# Substitutions in a minibinder against an OmpH family protein

The target was an OmpH family outer membrane protein from Carboxylicivirga.

Target sequence: MKIYYTLVVVFLLAIGSVNAQQPMKFGHINSAEILQAMPELKAIEEQMEAEFEQKESQLMTMQQDLQTKQQSYQQDVESLSAAERQAREQELMELNQKVQNFYLLSQQQIQAKQNELQAPVIQKLQAAIQEVGDEEGFLYIFEMTSRVPVFASDKSIDVGALVKAKLGIQ

Starting binder: EKSESEKEEEKKFVDKFLFMIARNKKLREEFRISYRHARSDGGFGFSEFFDKFIDRMDEFMDKQEQQLIKLVKRVEEEKER

Folding the sequences together gives this model.
């Protein structure tokens, strides 16, 4: 009698274990495609274009100043003393170096601004993916552009539409 | 007419100026290479705008440097006459 109840209990636990096991749920996403659809991206692109235009305008102004001083020196050089020529030549070298330094600094500032503006948008996208993963019971959601997954079968779920819905975009 | 001391000073300036331009071109090339390596490691979708900006800025710098080289060489040639 105890053996009978023991076998029934083991059988019921075995049935329950089979029914309680859910298949591992994997998803995948093209996050670059979702990012391109986010309205914040357009605002960032406009800000970055304004940053580029501002830096380009400043460079053009510095180049025009240098060109003006080059032309003035060429016109004056025969009437200048040796000391005056040396001073004007040193000024041209210093101004050219300032233009070069502005070029390098501008590159760094543009990249830093891009990273600053992108960070909250990336965080918003990552939070939406996290929320979809938690709510829908995914074990993993793979980034398809990372080249880590070289294949996704029909058993892997494209979560793009779910993430877009979470972000409130079409 | 120029003295030998004046000719030596002018050659020294031209050499220093050309050296500065060559160094500056090398620094810009090194930045461009470093940027492209960083972009290939997973840059986001703004790389097209940044590539265009780099190309325009390099073009401005190259044109300016060509004009400076022509000026410096022209002034050197005129002083030799």
């Amino acid at each position: 009698m105890k053996i009978y109840y023991t076998l029934v209990v083991v059988f019921l636990l075995a049935i329950g274990s089979v029914n309680a096991q859910q298949p591992m749920k994997f998803g995948h996403i093209n996050s670059a495609e979702i990012l391109q659809a986010m309205p914040e991206l357009k605002a960032i692109e406009e800000q970055m274009e304004a940053e580029f235009e501002q830096k380009e305008s400043q460079l053009m102004t510095m180049q025009q100043d240098l060109q003006t001083k080059q032309q003035s020196y060429q016109q004056d050089v025969e009437s200048l003393s040796a000391a005056e020529r040396q001073a004007r030549e040193q000024e041209l070298m210093e101004l050219n170096q300032k233009v070069q330094n502005f070029y390098l600094l501008s590159q760094q500032q543009i990249q830093a601004k891009q990273n600053e503006l992108q960070a909250p948008v990336i965080q918003k996208l990552q939070a939406a993916i996290q929320e979809v993963g938690d709510e829908e019971g995914f074990l993993y959601i793979f980034e398809m552009t990372s080249r880590v997954p070289v294949f996704a079968s029909d058993k892997s779920i494209d979560v793009g539409a779910l993430v877009k819905a979470k972000l409130g975009i079409q | 007419e120029k003295s030998e001391s004046e000719k030596e000073e002018e050659k020294k300036f031209v050499d220093k100026f050309l050296f500065m331009i060559a160094r500056n071109k090398k620094l810009r090339e090194e930045f461009r290479i470093s940027y492209r390596h960083a972009r290939s490691d997973g840059g986001f979708g703004f790389s097209e705008f940044f590539d265009k900006f780099i190309d325009r800025m390099d073009e401005f710098m190259d044109k300016q440097e060509q004009q400076l080289i022509k000026l410096v060489k022209r002034v050197e040639e005129e002083k030799e006459r």

Nothing here was measured: every structure and outcome is a computed prediction.

## The first helix and the central aromatics

N24D+F53Y+E65H came out behind the starting design in the prediction. Binder Asn24, in the first helix, had hydrogen-bonded to target Gln100. In the second helix, Phe53 had rested against target Phe52, Lys55, Gln107 and Ile110, while Glu65 only grazed target Gln100. The mutant could not be placed reliably, so its contacts offered no explanation.

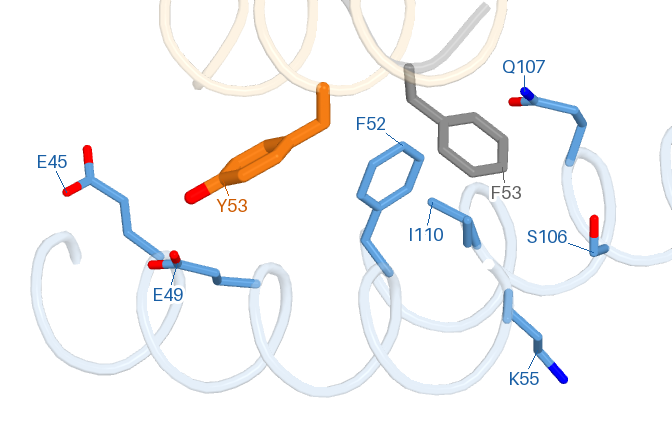
F53Y near target Phe52, Lys55, Gln107 and Ile110, with the old side chain gray, the new one orange and target residues blue. Here and below, any dashes link polar atoms that lie close in one sampled model; the text counts only contacts that most of the models share.

R28Y+F31S+K79L was predicted to be severely damaging. Binder Arg28 had engaged target Gln100 and Tyr103, Phe31 had covered target Gln107, and Lys79, near the C-terminus, had formed a salt bridge with target Glu89. Losing two charges and a large nonpolar side chain together may have been too much, but no dependable pose emerged to show which mattered.

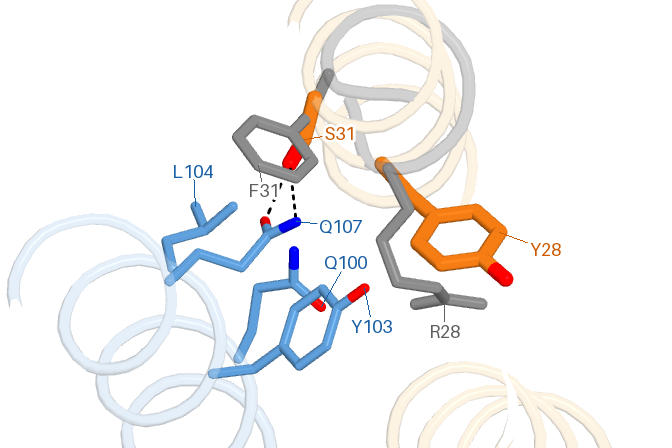
R28Y and F31S beside target Gln100, Tyr103, Leu104 and Gln107.

R28K+F46V+D58E was predicted to be tolerated, and the starting design remained the incumbent. Binder Lys28 and Glu58 kept their predecessors' charges but not their hydrogen bonds to target Gln100 and Tyr103, respectively. In the binder's loop, Phe46 had nestled among target Leu41, Ile44, Glu45, Gln114 and Gln118, whereas valine merely brushed Gln114. New contacts elsewhere, including binder Phe44 with target Leu41, may have compensated.

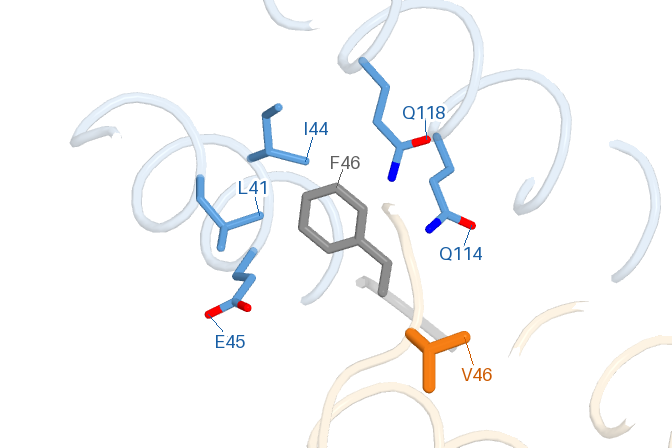
F46V with target Leu41, Ile44, Glu45, Gln114 and Gln118.

F31M came out ahead in the prediction and became the incumbent. Phenylalanine at this first-helix position had packed against target Gln107, and methionine reached Leu104 as well. A flexible nonpolar chain probably fitted this surface better than a rigid ring.

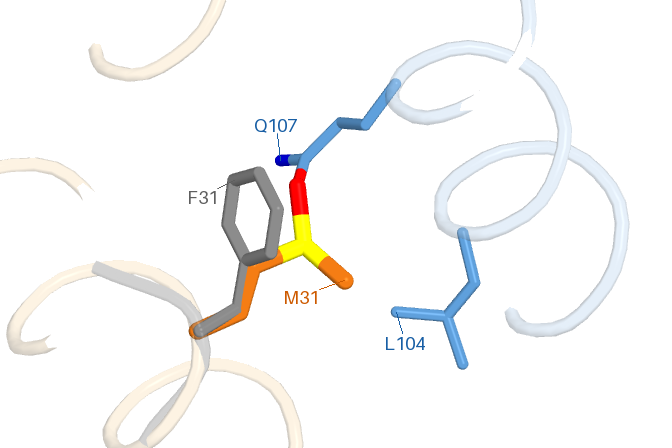
F31M beside target Leu104 and Gln107.

## Around target Phe52 and Gln100

F50Y+Q67L, both in the second helix, was predicted to be tolerated but was not kept. Binder Phe50 had lain against target Phe52 and Ile110, while tyrosine only skimmed Phe52. Binder Leu67 retained a backbone hydrogen bond with target Gln70 and added packing against target Gln67 and Gln70. The loss and gain may have cancelled.

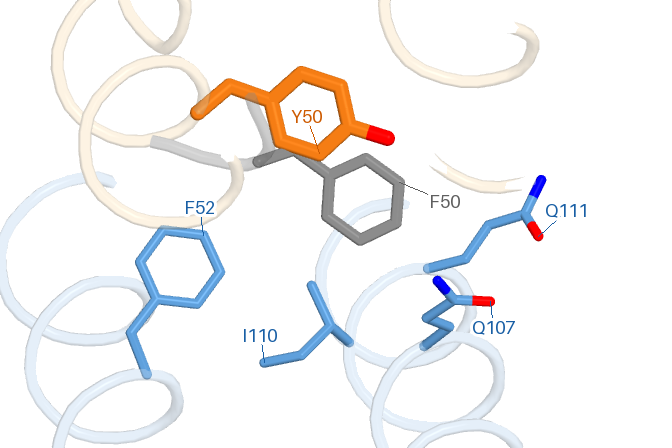
F50Y with target Phe52, Gln107, Ile110 and Gln111.

N24K fell far behind in the prediction. Binder Asn24 had hydrogen-bonded to target Gln97 and, through a backbone group, Gln100. Lysine still touched Gln100 but bonded to target Asn101 instead. A long, charged side chain may have suited this spot poorly. The lost bonds alone were a weak explanation, since the tolerated F50Y+Q67L mutant had also lacked them.

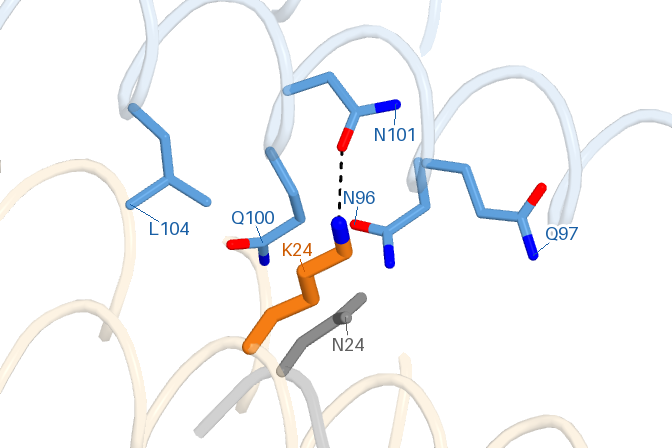
N24K among target Asn96, Gln97, Gln100, Asn101 and Leu104.

## The loop and the second helix

For F44G+F46I+M61L, the predicted damage was large. Glycine removed the loop ring that had packed on target Leu35, and binder Ile46 missed target Glu45 and Met48, which phenylalanine had reached. Binder residue 61 moved from target Val99 and Gln100 to Tyr103, and the pose shifted. Shrinking both loop aromatics plausibly weakened that anchor, although no substitution was isolated.

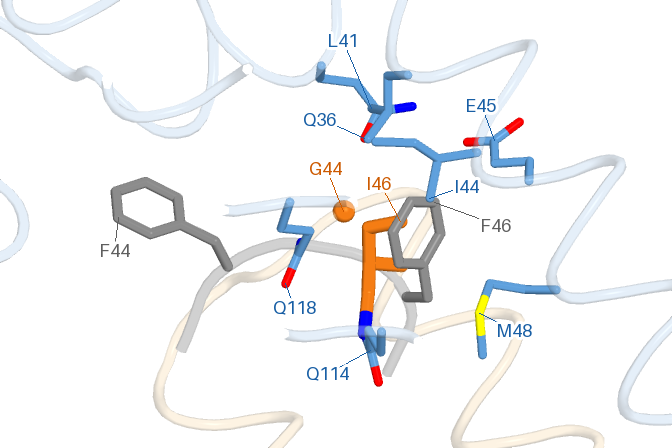
F46I and F44G near target Gln36, Leu41, Ile44, Met48, Gln114 and Gln118.

R28E+F44Y+F49M also came out far behind in the prediction. Binder Tyr44 added a hydrogen bond to target Ser31 and packing on Ala32 and Ile122. Binder Met49 kept target Phe52 and exchanged Glu49 for Glu45 and Met48. Binder Glu28 reversed the arginine's charge and lost target Gln100. That reversal, or the missing ring at position 49, may have cost the design; extra loop contacts did not rescue it.

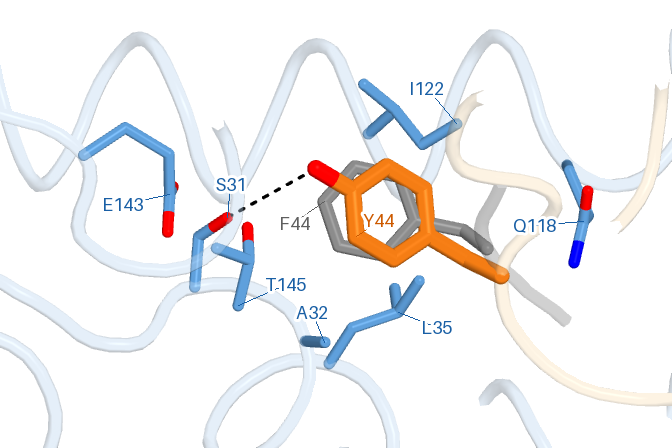
F44Y with target Ser31, Ala32, Leu35, Gln118 and Ile122.

M57V was predicted to be damaging. From the middle of the second helix, methionine had spanned target Glu56, Leu59 and Tyr103, but valine reached only Tyr103. Valine is shorter, and its branching near the backbone suits helices less well, so both reach and helix stability may have suffered.

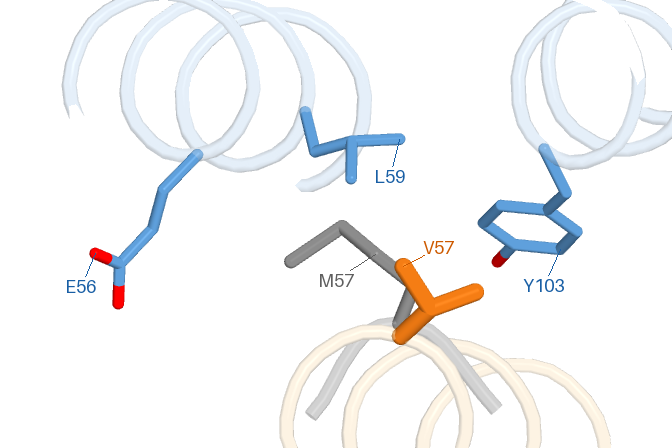
M57V opposite target Glu56, Leu59 and Tyr103.

F46V+Q64L came out behind in the prediction. Binder Val46 held none of the phenylalanine's contacts steadily. Binder Gln64 had packed on target Leu66 and hydrogen-bonded to Gln70, whereas leucine turned to target Val99. Because F46V had been tolerated in other company, suspicion fell partly on losing the polar side chain at position 64.

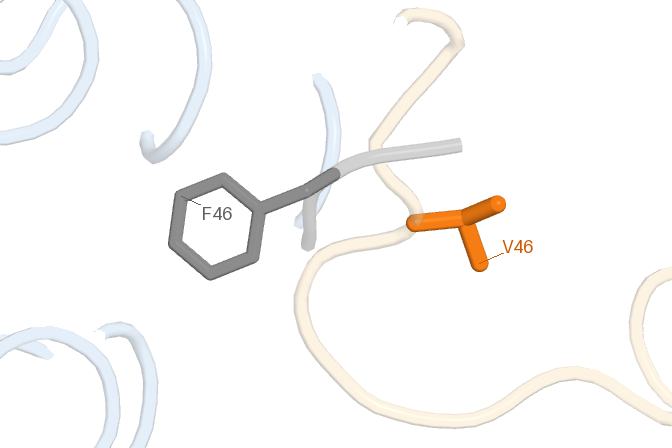
F46V, with the old binder overlaid on the new pose and no target residue near enough to draw.

The prediction put K16R+F53I+L68F about level with the incumbent, which stayed. Binder Arg16 settled against target Met93, which lysine had only grazed, and Phe68 added target Leu92 to leucine's contacts with Gln70 and Asn96. Binder Ile53 kept target Phe52 but traded Lys55 and Ile110 for Met48. Position 53 therefore seemed not to require a ring, at least in this combination.

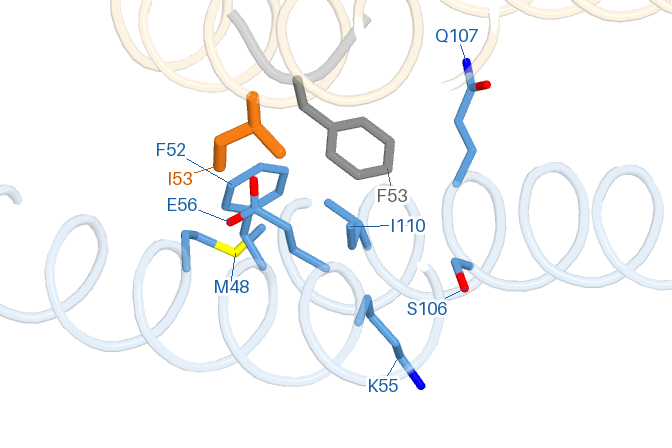
F53I near target Met48, Phe52, Lys55 and Ile110.

F53Y alone was predicted to be tolerated and was not carried forward. The binder's ring still lay against target Phe52 and Ile110, with Glu56 replacing Lys55 as a neighbor. The hydroxyl apparently fitted without adding much. This pointed to N24D or E65H as the trouble in the first mutant, although that background lacked F31M.

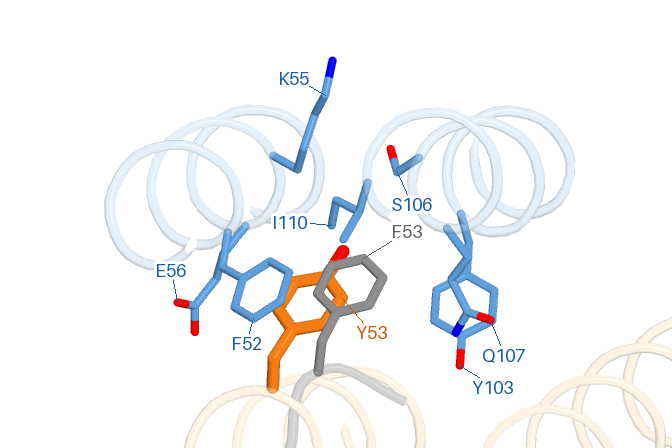
F53Y near target Phe52, Lys55, Glu56 and Ile110.

## The helices along target residues 59–100

F13M+F50Y+V75I was predicted to be advantageous and became the incumbent. Binder Met13 kept target Glu89 and Met93 but not Gln90, and Tyr50 kept target Phe52 but not Ile110. Late in the second helix, residue 75 moved from target Val77 to Tyr73 and Glu89. The pose shifted, bringing binder Phe17 onto target Glu89 and Leu92, while binder Asn24 lost its contacts. Repacking around target Glu89 may have driven the gain, but no single substitution could be credited.

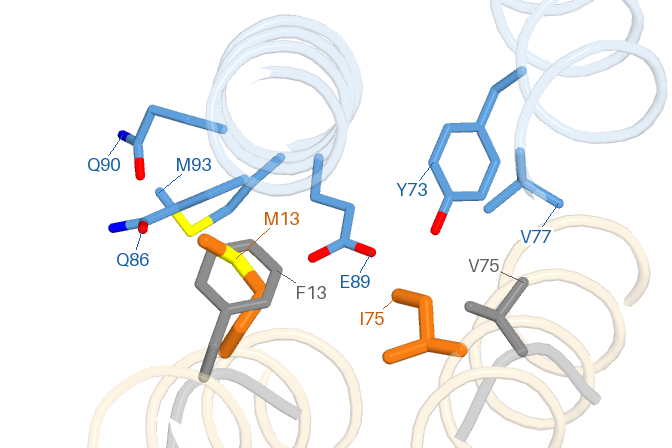
F13M and V75I with target Tyr73, Val77, Glu89, Gln90 and Met93.

M20L+Q67L came out ahead in the prediction and replaced the incumbent. Binder Leu20 preserved packing on target Met93 and Gln97 and a backbone hydrogen bond with Gln100, losing Asn96. Binder Leu67 gave up glutamine's side-chain hydrogen bond to target Gln70 and packed against target Gln67 and Gln70. Leucine favors helices and can cover the methylene groups of glutamines, which may have helped. Q67L had earlier been part of a neutral pair, so its own share remained uncertain.

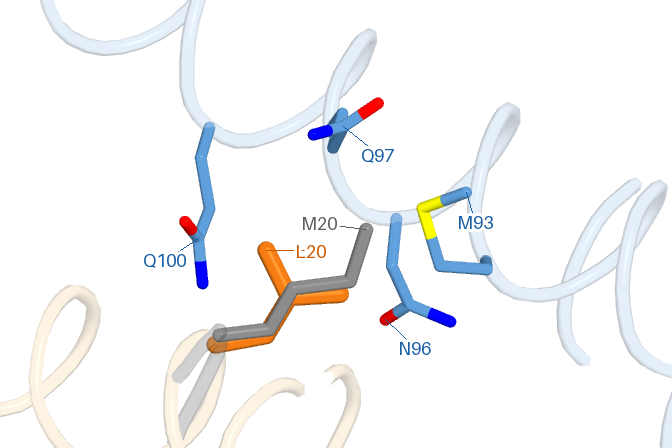
M20L beside target Met93, Asn96, Gln97 and Gln100.

E9D+E10N+F60N was predicted to be heavily damaging. Early in the first helix, Glu9 had hydrogen-bonded to target Gln86 and Glu10 had brushed target Arg85; neither shorter replacement held a steady contact. Binder Phe60 had packed on target Leu59, Met60, Gln63 and Val99, while asparagine kept only a backbone hydrogen bond with Gln63. The pose shifted. Uncovering this largely hydrophobic patch was the likeliest cause, though all three replacements also favor helices less.

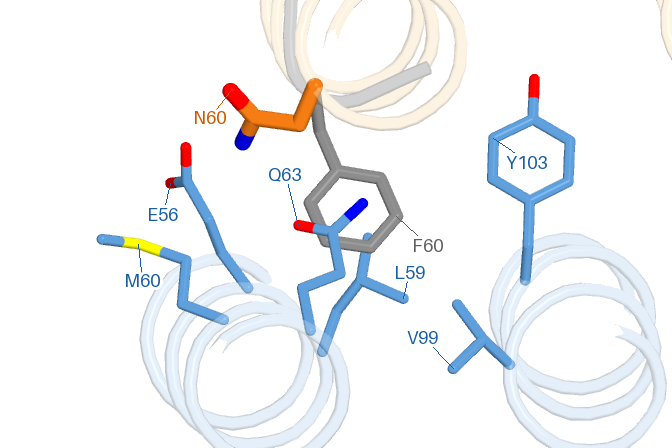
F60N near target Leu59, Met60, Gln63 and Val99.

## The whole interface

The best design carried F13M+M20L+F31M+F50Y+Q67L+V75I. It came out far ahead of the start in the prediction, with a confidently modelled interface.

Final binder: EKSESEKEEEKKMVDKFLFLIARNKKLREEMRISYRHARSDGGFGFSEFYDKFIDRMDEFMDKQEQLLIKLVKRIEEEKER

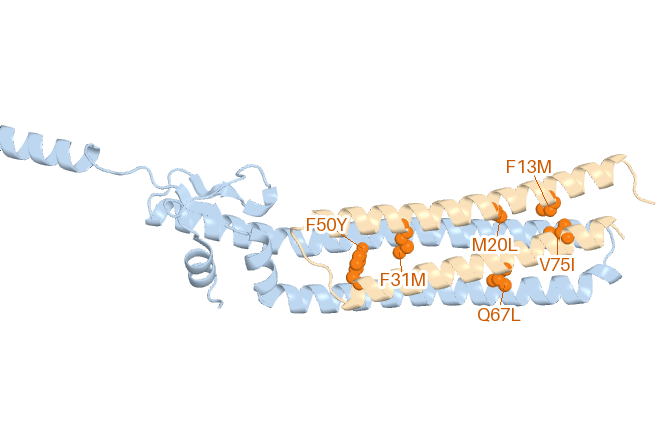
The final complex, with the target pale blue, the binder pale orange and side chains that differ from the start as orange spheres.

The predictions favored nonpolar side chains along the target's helices, including against its many glutamines. In the binder's first helix, Met13, Phe17 and Leu20 covered the stretch from target Glu89 to Gln97. Flexible methionine at binder position 31, facing target Tyr103 and Gln107, was the only gain traced to one substitution.

In the second helix, the models favored long Met57 against target Tyr103 and bulky Phe60 over target Leu59, Met60 and Val99. Binder positions 49, 50 and 53 surrounded target Phe52 with aromatics, though position 53 also accepted isoleucine in one combination. Binder Leu67 and Ile75 extended the packing to target Gln70 and Tyr73. Polar support came from binder Gln64 and from the salt bridges of binder Arg56, Arg74 and Glu78 with target Glu56, Glu78 and Arg85, respectively.

The clearest changes to avoid in the binder were lysine at position 24 and valine at 57. On evidence from combinations only, the predictions also disfavored small polar residues at 31 or 60, tyrosine or glutamate at 28, leucine at 64, and shrinking both loop phenylalanines together.